# Editing a minibinder against a DUF3795 domain-containing protein

The target was a DUF3795 domain-containing protein from unclassified Theionarchaea.

Target sequence: MKNTYHLLGRCGIYCGTDCEVYKAAHSDDIIVRQETAKALEHELGIEIDPSRLYCEGCQGPEEQMWFECRLCLIRRCGKRQGVTICIECEYYPCQVLQCWLSESQSAPQNIQEIKRIGLDEWIKKKVKRKHRNK

Starting binder sequence: QKAFTPEEILKLIQDAEEAPEFLIEFVRTNFPDNSPASRKYARRYFKRLDDILKGLAKNNPDFSEVFSDRLKEHTEFFQ

Predicted structure:
């Protein structure tokens, strides 16, 4: 079910390193979940239950995403366009993506590196960094 | 760099409109009585989305009226 790119957001983020919700949802540390929920409450102005932080990535089923990701125009458009990442789109760079890139610190950097070394090599490096290298 | 066609702008409007319907159902399901905080969050989300889509419409003025009508429908729901 999960593909090689399941943690790569179409906008250029990588969920495993760049998304606080994904990281908290997959943490065994209750303090991480509590601190993330509190930060989200501050940003969003609504109460966030730490036990309901869940997300399985932006390329996965919508019912397994954090609710803000289900609202994401870039994800919805990218799914309709059939692209893994927006740089594959014939309209790239588009105004919708550029608005997001101006607000994100990691997505522009990831896109720049992906363009330099290619998506497959970039993903391999993300996975390899978690591997213990004695 | 390829410019958006009128047809693609319509598709982006459709993508954006599906998000408000999901937000309405999500609020109804997860927040009791459509609380003031949940309505405020929904209005802020819709406003941000509106700002993005209005920027796209500036480059395609033929669609600005259609977009404004669609936006009004969604904002009226959250009032």
């Amino acid at each position: 079910m999960k593909n090689t790119y399941h943690l790569l957001g179409r906008c250029g983020i990588y969920c495993g390193t760049d998304c606080e919700v994904y990281k908290a949802a997959h943490s065994d540390d209750i303090i991480v979940r509590q601190e993330t929920a509190k930060a989200l409450e501050h940003e969003l102005g609504i109460e966030i239950d730490p036990s309901r932080l869940y997300c399985e990535g932006c390329q996965g089923p919508e019912e397994q995403m954090w609710f803000e990701c289900r609202l994401c125009l870039i994800r919805r458009c990218g799914k309709r366009q059939g692209v893994t990442i927006c740089i594959e789109c014939e309209y790239y760079p588009c105004q919708v993506l550029q608005c997001w890139l101006s607000e994100s610190q990691s997505a522009p950097q990831n896109i720049q590196e992906i363009k330099r070394i290619g998506l497959d090599e970039w993903i391999k490096k993300k996975v390899k960094r978690k591997h213990r290298n004695k | 760099q390829k410019a958006f066609t009128p047809e693609e702008i319509l598709k982006l409007i459709q993508d954006a409109e599906e998000a408000p319907e999901f937000l309405i159902e999500f609020v109804r399901t997860n927040f009791p009585d459509n609380s003031p905080a949940s309505r405020k969050y929904a209005r802020r989300y819709f406003k941000r989305l509106d700002d993005i889509l209005k920027g796209l419409a500036k480059n395609n003025p033929d669609f600005s009226e259609v977009f404004s009508d669609r936006l009004k429908e969604h904002t009226e729901f959250f009032q």

None of these binders was made or tested; all structures and binding effects are predictions.

1. F4T gave a lower predicted affinity than the starting design and was dropped. Phe4, in the binder's N-terminal loop, had rested against the target's Tyr91 and Cys94. With threonine there, the binder could not be placed reliably on the target. A small, polar side chain probably could not cover the surface that the phenyl ring had occupied.

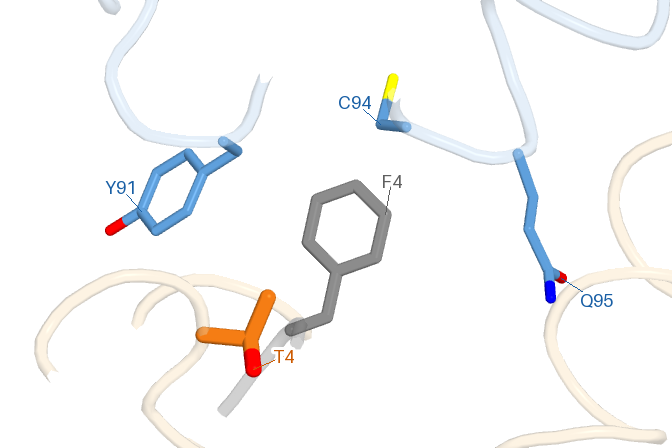
F4T beside target Tyr91, Cys94 and Gln95, with the old side chain gray, the new one orange and target residues blue. In every panel, a dashed line is a polar contact in that particular model; a bond that most other predictions lack is treated as absent in the text.

2. L12I with F26Y was superior by the score and became the best design so far. Both edits lay in the binder's first helix. Leu12 had contacted target Cys77, whereas Ile12, branched closer to the backbone, grazed target Leu73, Arg80 and Val96. Tyr26 lay against target Phe67 just as phenylalanine had. These contacts did not clearly explain the gain, and neither edit could be credited alone.

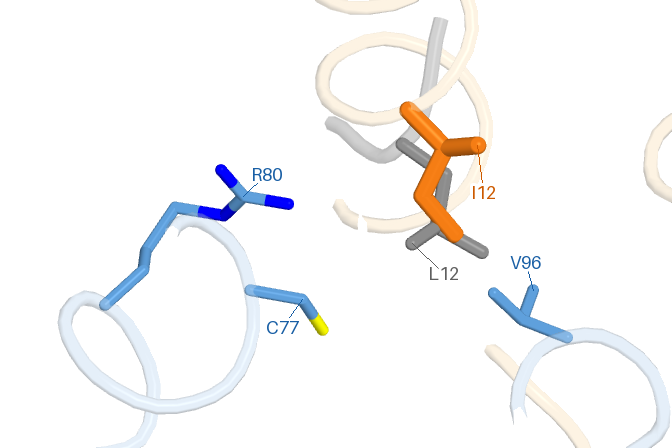
L12I with target Cys77, Arg80 and Val96.

3. L10E and N30M together made predicted affinity far lower, and both were discarded. In the binder's first helix, Leu10 had made no lasting contact with the target, while Asn30 had formed a hydrogen bond to target Arg52. The new complex was too uncertain to interpret. Methionine lacks the amide that suited the arginine, but a charge in place of Leu10 might also have disturbed the binder's own fold.

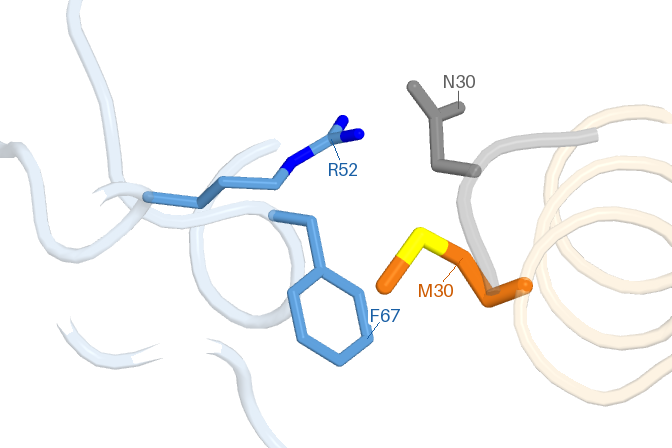
N30M, laid onto the earlier design's pose, with target Arg52 and Phe67.

4. N30W was far inferior by the score and was not kept. Again no dependable binding arrangement emerged, this time after a single edit. Tryptophan is bulky and has no side-chain oxygen to accept a hydrogen bond from target Arg52, which suggested that binder position 30 was better served by a compact polar group.

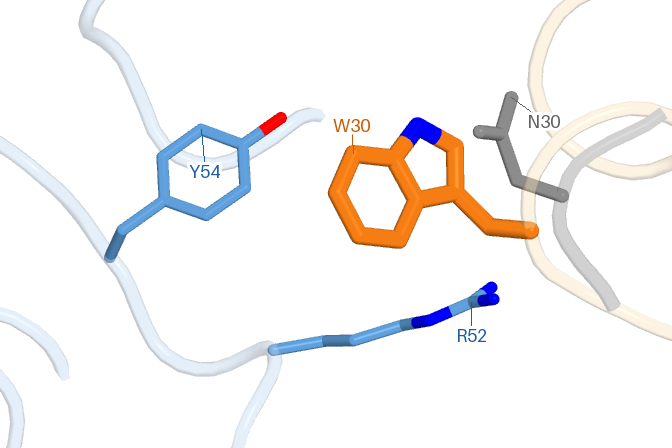
N30W with target Arg52 and Tyr54.

5. With F4Y and R48E, predicted affinity was far lower, leaving the best design so far unchanged. Binder Phe4 had met target Tyr91 and Cys94, and Arg48, in the binder's second helix, had lain against target Trp100. The edited binder had no trustworthy placement. A hydroxyl may have been costly to bury at position 4, or glutamate may have suited the electron-rich indole less well than arginine did.

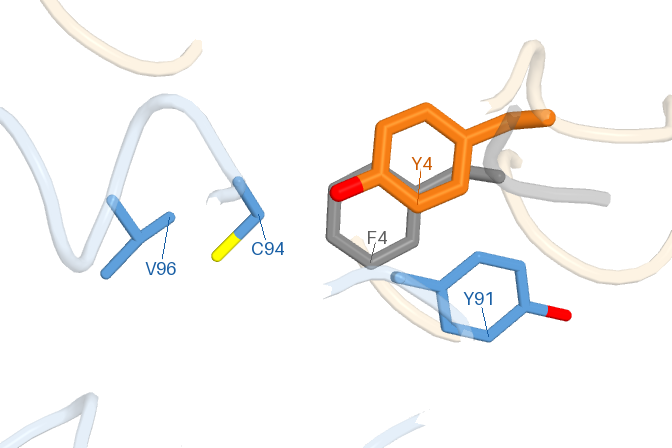
F4Y with target Tyr91, Cys94 and Val96.

6. The pair F4Y and L56Y proved far inferior by the score and was set aside. Leu56, in the binder's second helix, had only brushed target Gln95 and Val96, and the new contacts could not be established. This design shared F4Y with the previous one, casting suspicion on a hydroxyl near target Tyr91 and Cys94, although neither design isolated that edit.

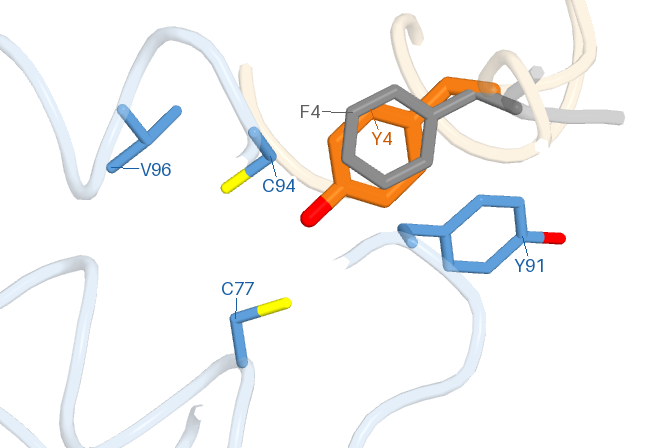
F4Y with target Cys77, Tyr91, Cys94 and Val96.

7. I52L brought higher predicted affinity and was carried forward. In the binder's second helix, Ile52 had contacted target Leu73, Val96, Cys99 and Trp100; Leu52 met target Gln95, Val96 and Cys99. Target Trp100 now touched binder Leu49, and its backbone formed a hydrogen bond with binder Arg48. Binder Tyr41 also reached target Ile46, while binder Arg44 lost a hydrogen bond to the backbone of target Glu43. Moving the branch point, with no change in size, apparently let the helix settle more favorably.

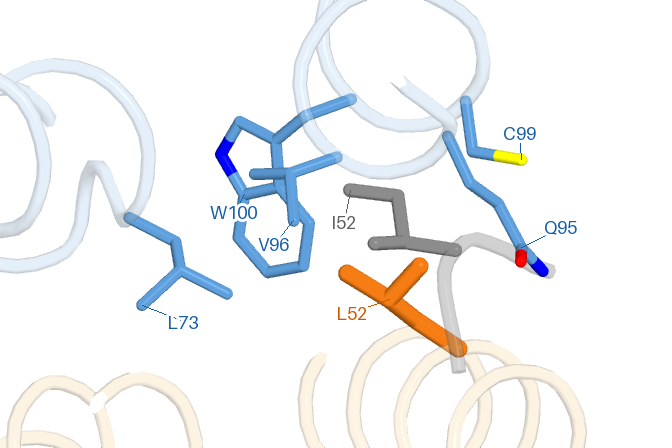
I52L with target Leu73, Gln95, Val96, Cys99 and Trp100.

8. Q1N left predicted affinity about the same and was not adopted. The binder's first residue had skimmed target Tyr91, Tyr92 and Pro93, and the shorter asparagine sat more firmly on the latter two. Binder Lys2 gained a backbone-to-backbone hydrogen bond with target Glu90, and binder Leu56 reached target Val96. However, binder Lys11 drew close to target Arg80, and repulsion between these positive charges may have offset the gains.

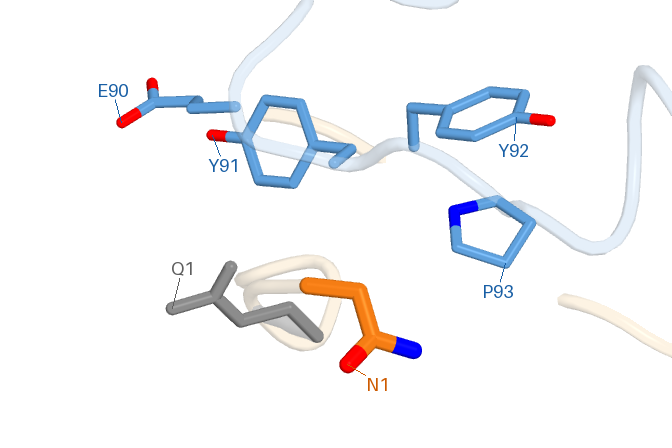
Q1N with target Glu90, Tyr91, Tyr92 and Pro93.

9. F22Y was roughly equivalent by the score, so phenylalanine stayed. At this position in the binder's first helix, either ring lay against target Phe67, Arg70 and Leu71. The shared aromatic surface seemed to do the work, with the hydroxyl tolerated but adding no evident interaction.

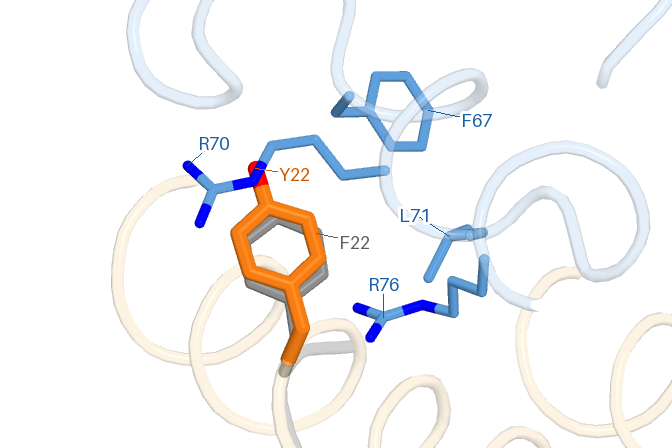
F22Y with target Phe67, Arg70, Leu71 and Arg76.

10. L23Q combined with Y41F gave far lower predicted affinity and was rejected. Binder Leu23, in the first helix, had contacted target Leu71. Binder Tyr41, in the second, had nestled among target Leu44, Ile46 and Phe67 while hydrogen-bonding to target Glu68. No reliable complex was obtained after the edits. One put a polar amide at a hydrophobic contact and the other removed a hydrogen-bonding hydroxyl, so either or both could have been responsible.

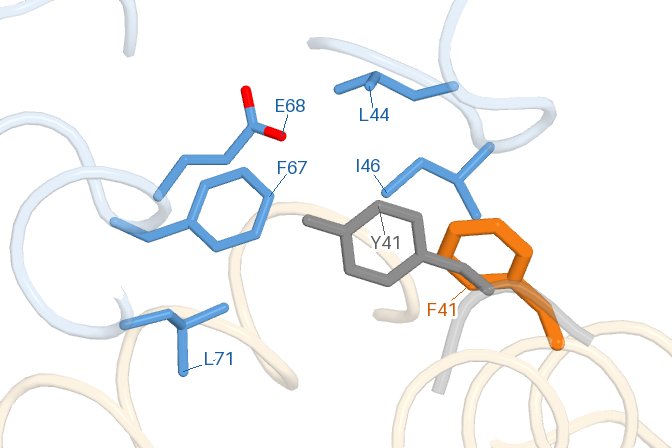
Y41F, laid onto the earlier design's pose, with target Leu44, Ile46, Phe67, Glu68 and Leu71.

11. L56Y, on its own, was far inferior by the score and was dropped. Binder Leu56 had rested on target Gln95, which the tyrosine only grazed. Binder Glu8 exchanged its salt bridge to target Arg80 and hydrogen bond to target Gln81 for a hydrogen bond to target Tyr91, and binder Glu18 lost its salt bridge to target Arg76. New hydrogen bonds to target Arg52 and Glu43 did not compensate. The larger ring may have shifted the binder enough to weaken distant charge pairs.

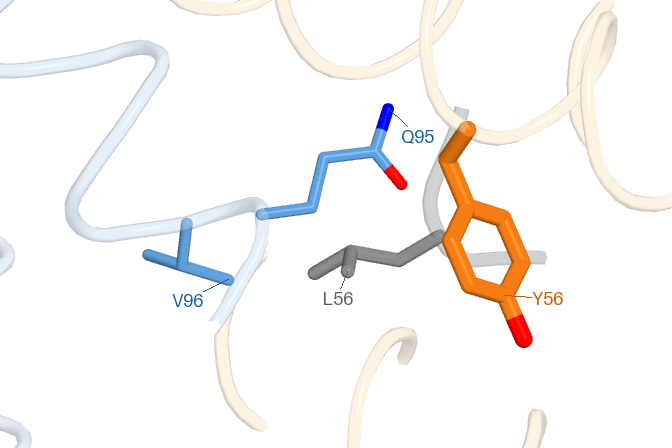
L56Y with target Gln95 and Val96.

12. After Y45F, predicted affinity was lower, and tyrosine was retained. The ring, in the binder's second helix, still contacted target Leu71 and Trp100, but the hydrogen bond to the Leu71 backbone disappeared. Because only the hydroxyl had been removed, that bond was the likely source of the difference.

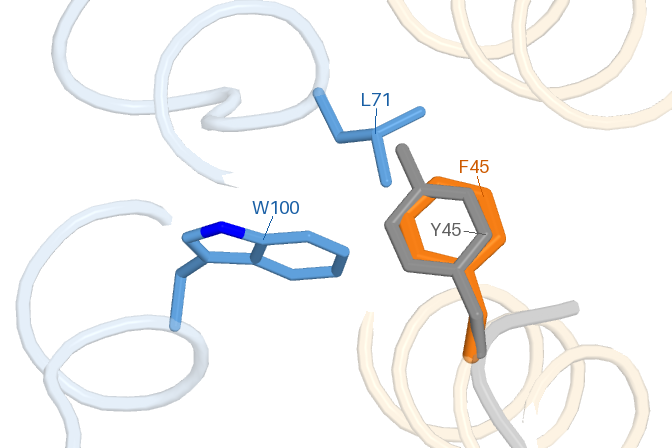
Y45F with target Leu71 and Trp100.

13. The design carrying K11A and F31R was inferior by the score and went no further. Ala11, in the binder's first helix, still touched target Arg80. In the following loop, Phe31 had covered target Ile46, whereas arginine found no steady partner. Binder Tyr41 also parted from target Phe67, and binder Arg44 lost its hydrogen bond to the backbone of target Leu44. Loss of hydrophobic cover plausibly loosened this region, though K11A could have contributed.

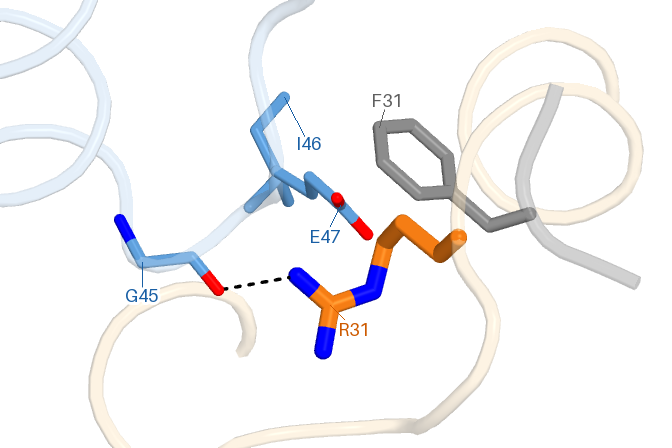
F31R with target Gly45, Ile46 and Glu47.

14. Q14A with N60Y yielded higher predicted affinity and became the best design so far. Binder position 14 had no persistent target contact before or after. Position 60, in the loop beyond the binder's second helix, went from none to a light touch on target Gln95. The contacts explained little. Alanine may have steadied the first helix, or tyrosine may have extended the interface edge, but the effects were not separated.

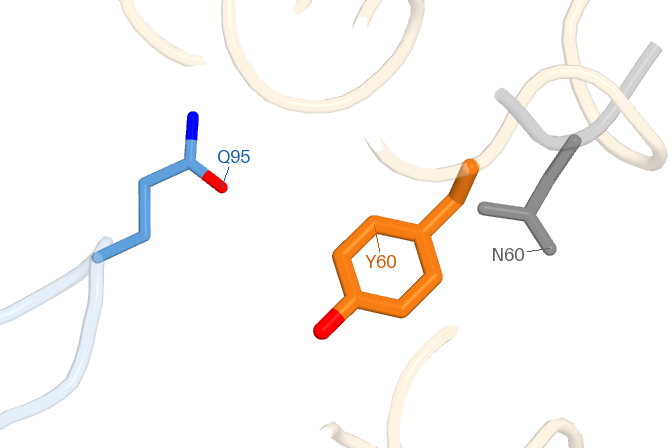
N60Y with target Gln95.

15. F4W resulted in far lower predicted affinity and was discarded. Binder Phe4 had fitted against target Tyr91, Cys94 and Val96; tryptophan kept the first two but met target Gln81 in place of Val96. Binder Glu8 lost its salt bridge to target Arg80, its hydrogen bond to target Gln81 and its contact with target Tyr91. The larger ring probably crowded Glu8 out, outweighing new contacts from binder Lys2 to target Glu90 and from binder Ile12 to target Cys77.

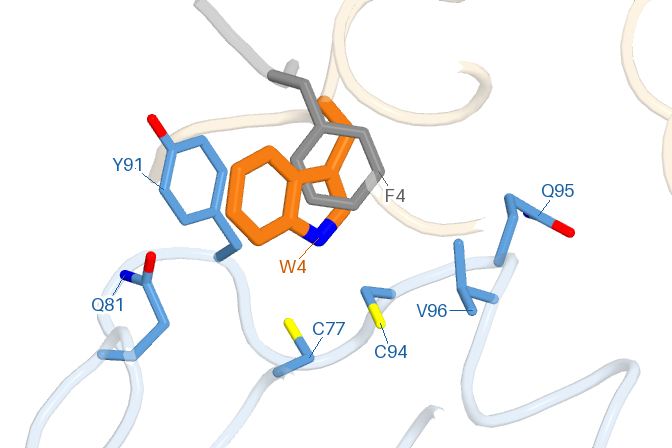
F4W with target Cys77, Gln81, Tyr91, Cys94, Gln95 and Val96.

16. R48K and K54R made a design that was inferior by the score, and neither was kept. In the binder's second helix, Lys48 preserved both the contact with target Trp100 and the hydrogen bond to its backbone, while position 54 stayed clear of the target. Binder Ala19 even gained contact with target Leu71, and binder Arg44 bonded to the backbone of target Glu43. The contacts did not account for the decline.

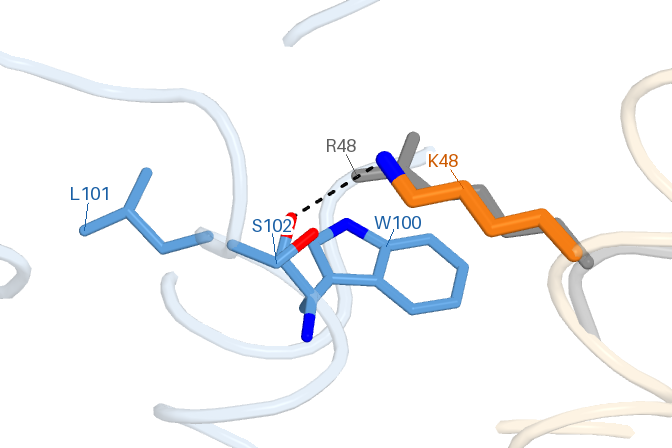
R48K with target Trp100, Leu101 and Ser102.

17. For A19V with N59D, predicted affinity was far lower, so the best design so far stood. Val19, in the binder's first helix, kept alanine's contact with target Arg76 and added target Leu71. Asp59, in the second helix, still hydrogen-bonded to target Gln95. Despite gains at target Glu90 and Glu43, binder Phe4 left target Val96, binder Phe22 left target Phe67, and the backbone of binder Gly55 lost its bond to target Gln95. Valine may have acted as a wedge, although the new negative charge could also have mattered.

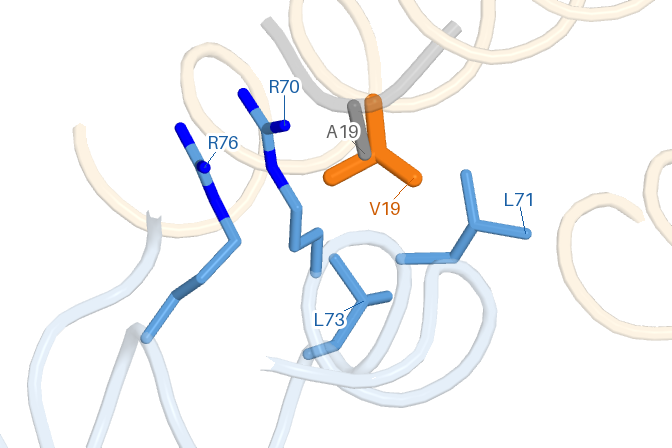
A19V with target Arg70, Leu71, Leu73 and Arg76.

The best design overall was design 14, carrying L12I, Q14A, F26Y, I52L and N60Y. It was far superior to the start by the score, and its interface was predicted with confidence.

Final binder sequence: QKAFTPEEILKIIADAEEAPEFLIEYVRTNFPDNSPASRKYARRYFKRLDDLLKGLAKNYPDFSEVFSDRLKEHTEFFQ

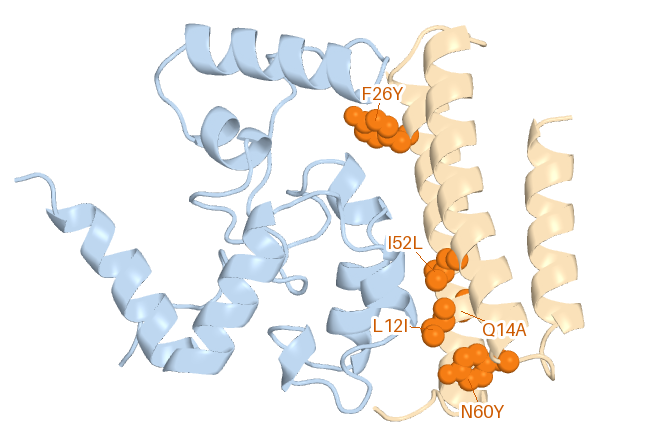
The whole final complex, with the target pale blue, the binder pale orange and side chains that differ from the start as orange spheres.

For this target, the predictions favored two helices presenting closely fitted hydrophobic side chains. Binder Phe4 suited target Tyr91, Cys94 and Val96 better than a smaller or larger residue did, and leucine was preferred to isoleucine at binder position 52, beside target Val96 and Cys99. The binder's aromatic residues at 22 and 26, with Leu23, covered target Phe67 and Leu71, while its Phe31 and Tyr41 covered target Ile46.

The favored designs also held specific polar contacts. Binder Tyr45 bonded to the backbone of target Leu71, and binder Asn30 to target Arg52; single edits supported keeping both. Binder Tyr41 at target Glu68 and binder Arg48 at target Trp100 were supported only by paired edits. The binder's acidic Glu8, Asp15 and Glu18 complemented target Arg80 and Arg76. They were never edited, but loss of the Glu8 salt bridge accompanied large falls in predicted affinity.

The predictions argued against large rings at binder positions 30 and 56, against replacing Phe4, and against removing the Tyr45 hydroxyl. Less directly, they disfavored polar or charged residues at 23 and 31 and extra bulk at 19. They favored side chains that fitted their own site while leaving the surrounding salt bridges intact.